# Reading side-chain swaps in a minibinder against an addiction module antitoxin

The target was an addiction module antitoxin.

Target sequence: MAYAVFLKRTAKRELEELPRRAHDKIVDQLLSLRDHPQPAGADKLHGREGYRLQIGEYLVLYVISNRERTVEIVSVAHRKAVYR

Starting binder sequence: MFLFERARIAFEKFLKENGGDTKKYLNKYDRLVLLIHAEGVPEEEVKKEIIEALPDFGDFFKEFFEREEAKEAAAQ

Every structure and every effect on binding described here was computed by a predictive model, and none was measured.

## Round 1: A7L

The starting binder served as the first reference, the running best against which a swap was judged. A7L enlarged Ala7, a residue in the binder's first helix with no consistent contact with the target.

Predicted binding was essentially unchanged, and the swap was not kept. Leu7 did not engage the target either, which probably explains why its extra bulk mattered so little.

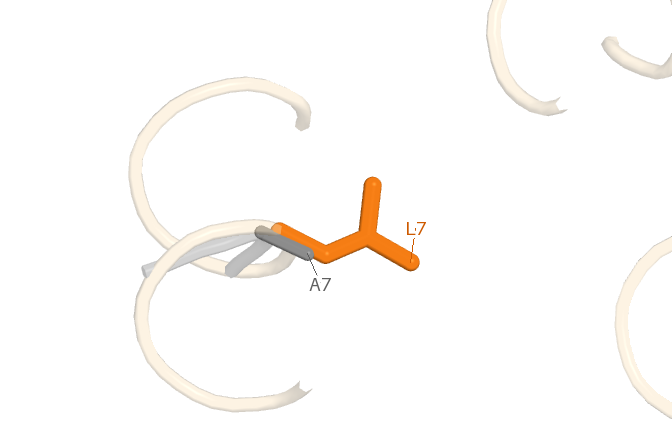
The A7L swap, with the old side chain gray and the new one orange; target residues, blue in the close-ups, are too distant to appear here. Only one of the repeated predictions is pictured each time, with dashes for its possible hydrogen bonds; the discussion ignores those that don't recur across predictions.

## Round 2: N27I

Asn27, in the binder's second helix, only grazed the target's Leu31. N27I replaced its polar amide with a branched hydrocarbon.

The variant was less likely to bind, by the model, and Asn27 stayed. No reliable placement on the target emerged, so the cause was unclear. A nearby leucine was evidently not enough to make a hydrophobic residue useful here.

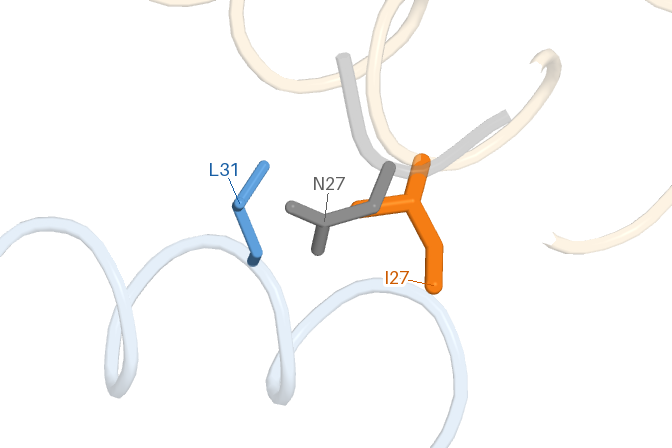
N27I beside the target's Leu31.

## Round 3: R31F

R31F put an aromatic ring in place of Arg31 in the binder's second helix. The arginine lay against the target's Val27 and Leu31 and formed a salt bridge, a close pairing of opposite charges, with its Asp28.

The calculation strongly disfavored the swap, which was dropped. The model could not settle on a bound arrangement. Phenylalanine can cover hydrophobic surface but cannot pair with a carboxylate, so the missing charge was a likely cause.

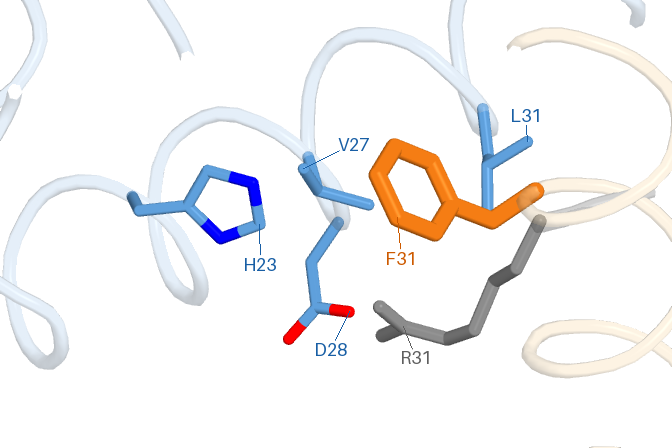
R31F among the target's His23, Val27, Asp28 and Leu31.

## Round 4: R31K

R31K changed the same binder arginine while preserving a positive charge opposite the target's Asp28 and a carbon chain beside Val27 and Leu31.

Predicted binding was much weaker, and the reference stood. With no trustworthy complex to inspect, the reason could only be inferred. Lysine is shorter and ends in a compact amine, whereas arginine's flat guanidinium group can hydrogen-bond to both oxygens of a carboxylate. Charge alone apparently did not suffice.

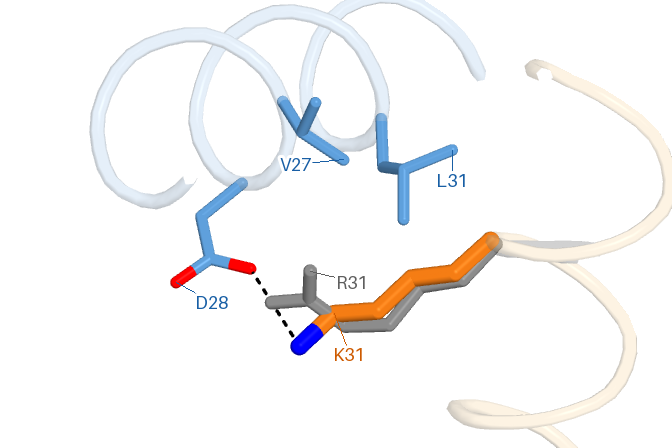
R31K with the target's Val27, Asp28 and Leu31.

## Round 5: G40D

Gly40 sat in the loop after the binder's second helix, in marginal contact with the target's Arg9. G40D gave it an acidic side chain.

This design was inferior by the score and was set aside. Its position on the target was uncertain, leaving no evidence of a bridge to Arg9. Glycine adopts backbone angles that other residues find costly, and the loop may have depended on that freedom.

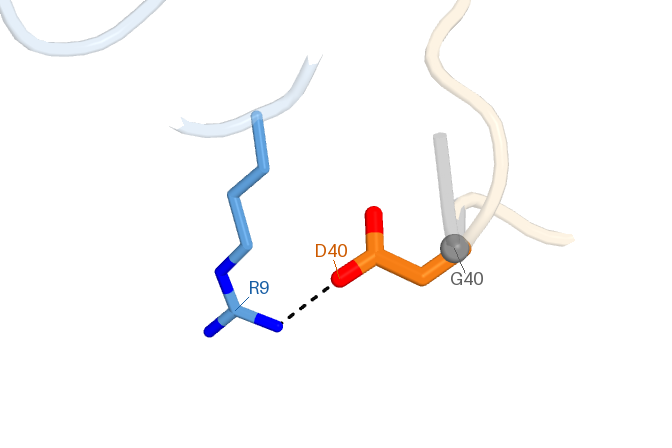
G40D near the target's Arg9.

## Round 6: R31L

R31L placed an aliphatic side chain where the binder's Arg31 met the target's Val27, Asp28 and Leu31.

By the model, the variant was far less likely to bind, so arginine remained. No dependable complex was predicted. An aromatic, a cationic and an aliphatic replacement had now all fared badly, suggesting that this site needed arginine's combination of reach, charge and hydrogen-bond geometry.

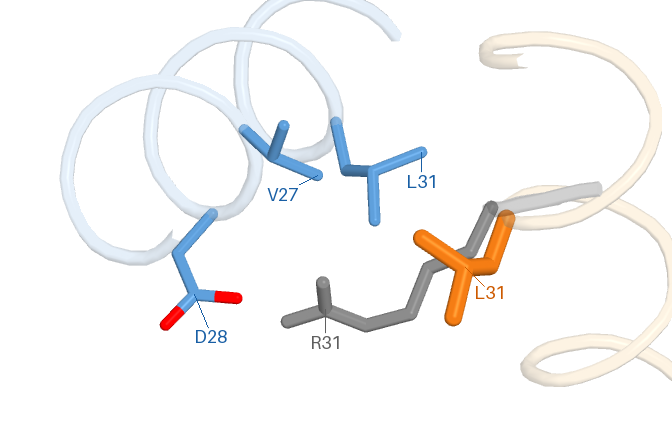
R31L facing the target's Val27, Asp28 and Leu31.

## Round 7: E39P

The binder's loop residue Glu39 made a main-chain hydrogen bond with the backbone of Leu7, in a target strand, and rested against the target's Lys8. E39P swapped it for proline.

The result was greatly inferior by the score and was discarded. The binder could no longer be placed with confidence. Proline has no amide hydrogen and its ring restricts the backbone, so it plausibly disturbed the loop's fit along the strand.

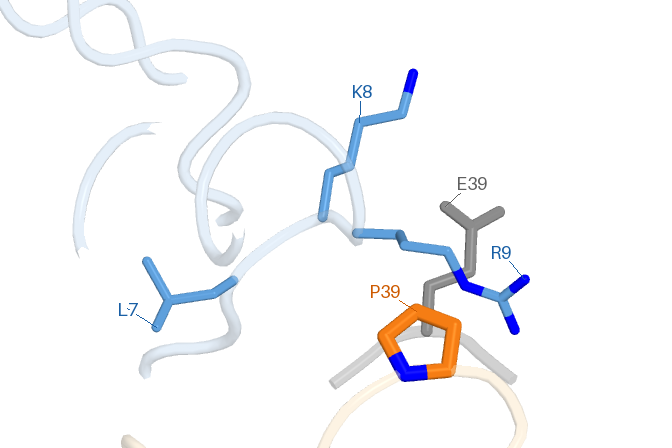
E39P alongside the target's Leu7, Lys8 and Arg9.

## Round 8: D30F+R31I

D30F+R31I made two neighbors in the binder's second helix hydrophobic. Asp30 had lightly brushed the target's Leu31 and Arg34, while Arg31 had bridged to Asp28 and covered Val27 and Leu31.

The pair was heavily disfavored by the calculation, and neither swap was retained. No convincing binding mode appeared. Earlier rounds suggested that losing Arg31 could account for such a drop, so the effect of Phe30 remained unknown.

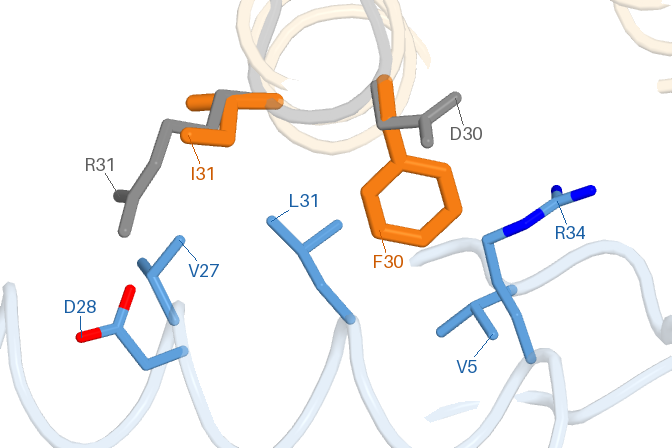
D30F+R31I laid onto the reference's pose, with the target's Val5, Val27, Asp28, Leu31 and Arg34.

## Round 9: E5P+H37R

E5P+H37R altered two separate parts of the binder. Glu5, in the first helix, touched the target's Ala4 and formed a salt bridge with its Arg34. His37, in the loop, skimmed the target's Phe6 and Leu7.

Predicted binding became far weaker, and both swaps were abandoned. The complex was too uncertain to yield contacts. Proline removed the charge that paired with Arg34 and may have distorted the helix, but its effect could not be separated from that of Arg37.

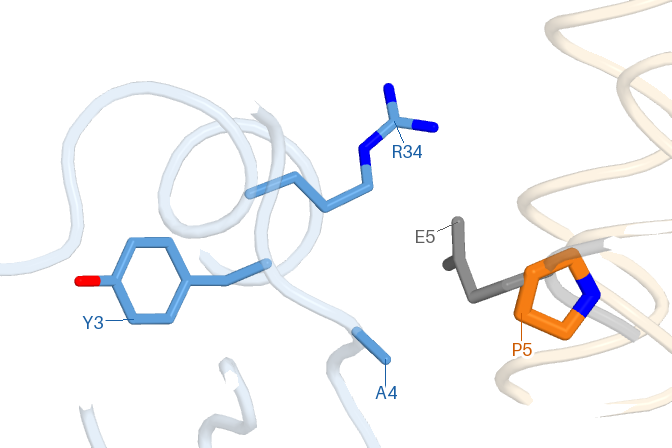
The E5P swap with the target's Tyr3, Ala4 and Arg34.

## Round 10: R8E

Arg8, in the binder's first helix, lay against the target's Arg34, bringing two positive charges close together. R8E reversed the binder's charge at that spot.

The model rated this variant much less likely to bind, and Arg8 was retained. It offered no firm placement to explain why. Arginines can stack despite their like charges, and Arg8 may also have helped position the binder's Glu5, about one helical turn away. An apparent repulsion was thus a poor guide to the residue's value.

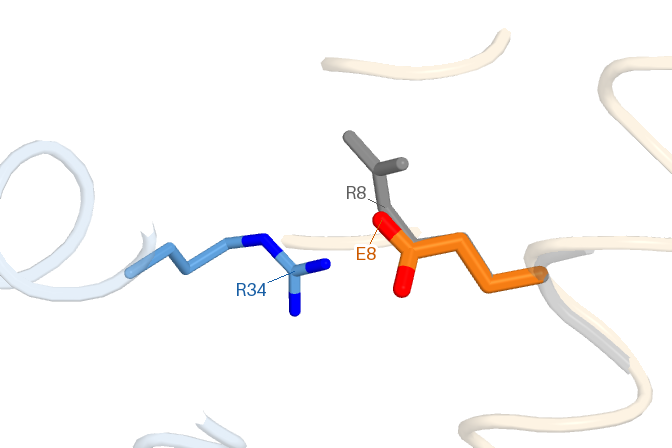
R8E laid onto the reference's pose, next to the target's Arg34.

## Round 11: E39D

E39D shortened the binder's Glu39 by one methylene group while keeping its charge. The glutamate had contacted the target's Lys8 and shared a backbone hydrogen bond with Leu7.

The calculation favored the swap, and this design became the reference. Asp39 now lay against the target's Lys12 and formed a salt bridge with it, in place of the earlier contacts. Elsewhere, the binder's Leu34 gained the target's Phe6 and lost Leu30, and Glu5 lost contact with Ala4.

The shorter side chain probably suited the loop's approach to Lys12. Because the design improved without an evident bond to Leu7, proline's cost in round 7 may have involved loop shape or charge as well as that bond.

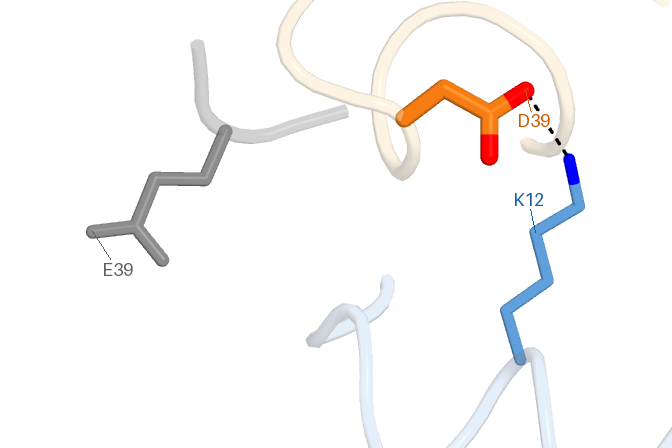
E39D and the target's Lys12, with the old binder laid onto the new pose.

## Round 12: N27R

In the new reference, the binder's Asn27 made only glancing contact with the target's Asp28 and Leu31. N27R introduced a longer, positively charged side chain.

Predicted binding was stronger, so the reference now carried N27R+E39D. Arg27 formed a salt bridge with Asp28. It seemed to supply the length and charge to engage this acidic part of the target helix, which neither asparagine nor isoleucine could offer.

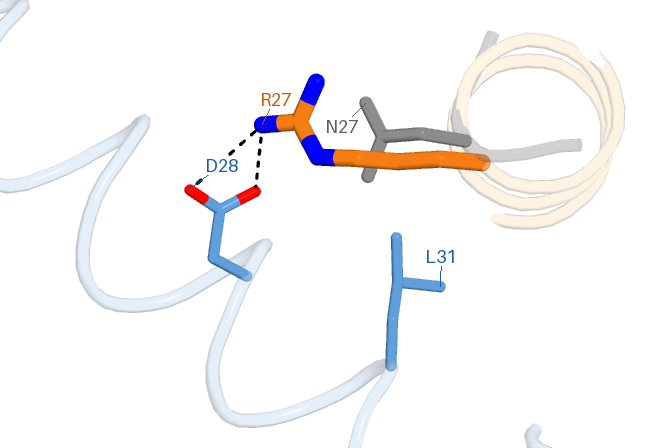
N27R with the target's Asp28 and Leu31.

## Round 13: R27W

R27W exchanged the binder's Arg27, the partner of the target's Asp28, for a large aromatic residue.

By the score, the variant was inferior, and Arg27 stayed. Trp27 settled against the target's Leu31, as did the binder's Arg31, while the binder's Phe2 picked up the target's Ala4. This added packing apparently did not make up for the lost salt bridge.

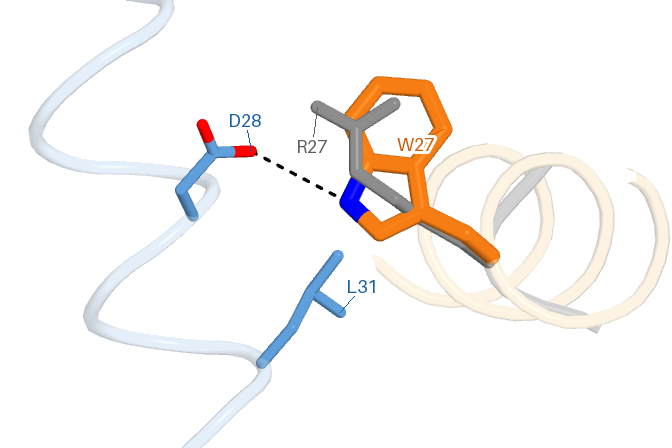
R27W beside the target's Asp28 and Leu31.

## Round 14: A38P

Ala38, in the binder's loop, nestled against the target's Leu7 and Lys12. A38P replaced it with proline.

The swap was disfavored by the calculation, and the reference was unchanged. Pro38 touched Lys12 but not Leu7. The binder's Asp39 lost its bridge to Lys12 and traded proximity to the target's Glu16 for proximity to Glu72, another like charge, while Glu5 regained Ala4. In this sequence, proline seemed to shift the loop into a poorer fit, although no single contact could be blamed.

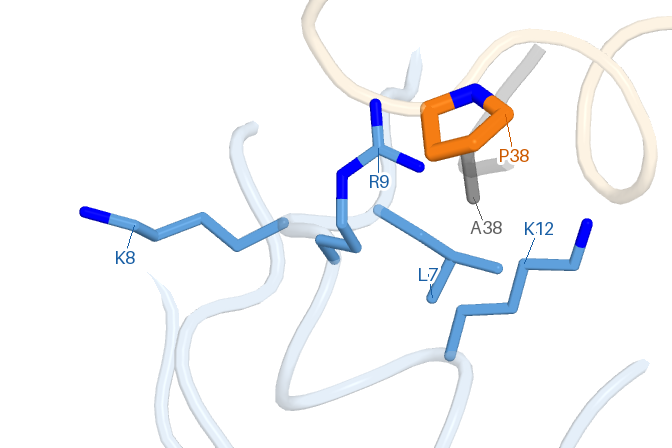
A38P with the target's Leu7, Lys8, Arg9 and Lys12.

## Round 15: R27W+A38P

R27W+A38P combined the previous two swaps. In the reference, the binder's Arg27 paired with the target's Asp28, and its Ala38 touched Leu7 and Lys12.

Predicted binding was far weaker, a larger loss than with either swap alone, and the pair was rejected. Trp27 again met the target's Leu31, and Pro38 met only Lys12. The salt bridges from binder positions 27 and 39 both disappeared, along with Leu35's backbone hydrogen bond to Lys12 and His37's contact with Phe6.

There were gains too: the binder's Asp30 bridged to the target's Arg34, Glu5 touched Ala4, and Leu34 touched Leu30. The costs in the helix and the loop probably accumulated and outweighed them.

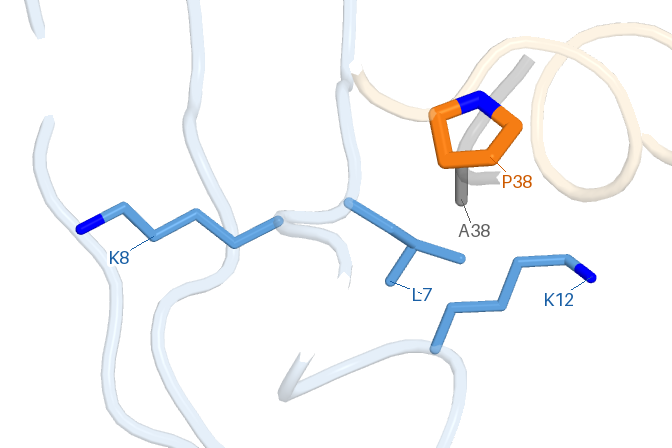
The A38P swap of the double variant, with the target's Leu7, Lys8 and Lys12.

## Round 16: R8Y

R8Y put a neutral aromatic side chain where the binder's Arg8 leaned on the target's Arg34.

The design was far inferior by the score and was not carried forward. Its bound arrangement was unresolved, so contacts gave no explanation. Tyrosine can in principle stack with an arginine, yet like glutamate it failed to substitute here. This pointed to a role for Arg8 itself, either at the interface or within the binder.

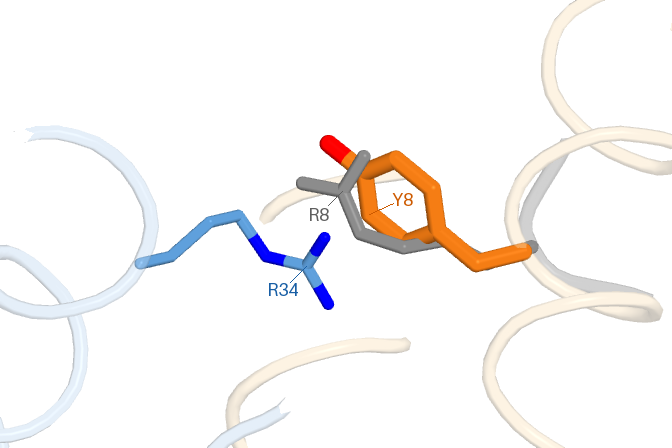
R8Y next to the target's Arg34.

## Round 17: H37N+A38P

H37N+A38P changed adjacent residues in the binder's loop. In the reference, His37 rested on the target's Phe6, and Ala38 on its Leu7 and Lys12.

This variant was more likely to bind, by the model, and became the reference. Asn37 only grazed Phe6, but Pro38 contacted both Leu7 and Lys12. The binder's Phe2 gained the target's Ala4 and Thr70, and Glu5 regained Ala4. Asp39 moved away from the target's Glu16 and lost its bridge to Lys12, which was therefore dispensable in this setting.

Only H37N distinguished this design from that of round 14, so asparagine helped when proline was present. Its smaller side chain may have let the stiffened loop seat against Leu7. Whether H37N would have helped alone was not tested.

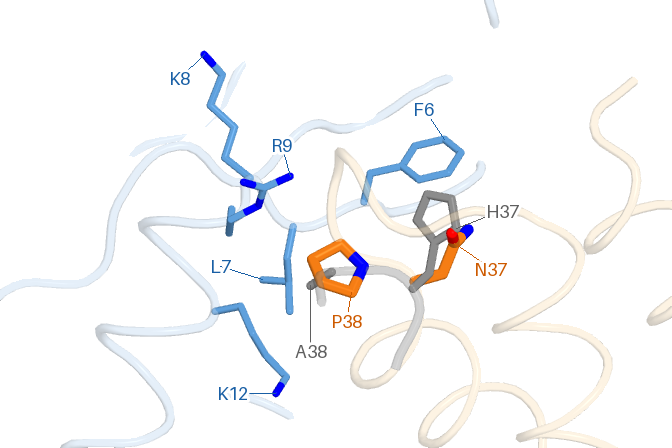
H37N+A38P with the target's Phe6, Leu7, Lys8, Arg9 and Lys12.

## The final design

The best design overall came from round 17 and carried N27R+H37N+A38P+E39D. Its predicted binding was much stronger than that of the starting binder, and its interface was modelled with confidence.

Final binder sequence: MFLFERARIAFEKFLKENGGDTKKYLRKYDRLVLLINPDGVPEEEVKKEIIEALPDFGDFFKEFFEREEAKEAAAQ

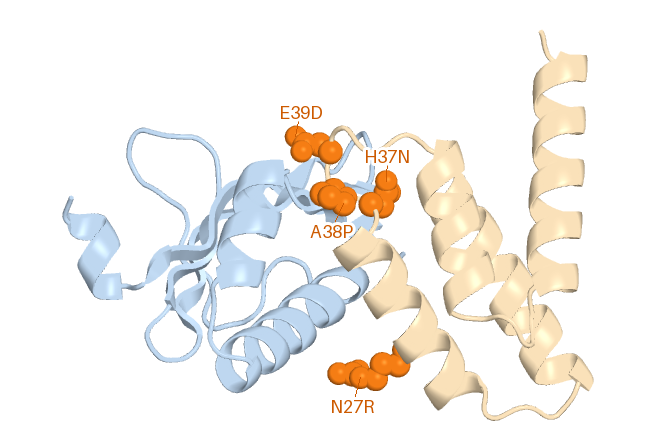
The whole final complex, with the target pale blue, the binder pale orange and the side chains that differ from the start as orange spheres.

## What the predictions favored against this target

The predictions favored arginine opposite the acidic part of the target's helix. In the final complex, the binder's Arg31 bridged to Asp24 and Asp28 and lay against Val27. Arginine was also the best residue tried at binder position 27, although its bridge to Asp28 was not among the final design's main contacts. In the first helix, Glu5 and Arg8 both met the target's Arg34.

Hydrophobic binder residues supplied much of the packing. Leu34 sat against the target's Val5, Leu7, Leu30 and Leu31, Phe2 against Ala4, Phe6 and Thr70, and Leu35 against Lys12. None was swapped, so the case for them rested on contacts alone.

In the binder's loop, the calculation preferred Asn37 together with Pro38, followed by a short acidic Asp39 and Gly40. Pro38 covered the target's Leu7 and Lys12. Asp39 ended up hydrogen-bonded to the backbone at Leu7 and Arg9 and in contact with Lys8 and Arg9, despite the nearby like charge of Glu72.

The predictions argued against replacing the binder's Arg31, even with lysine, and against glutamate or tyrosine at position 8. They also disfavored hydrophobic residues at 27, proline at 39, aspartate at 40, and proline at 38 while histidine remained at 37.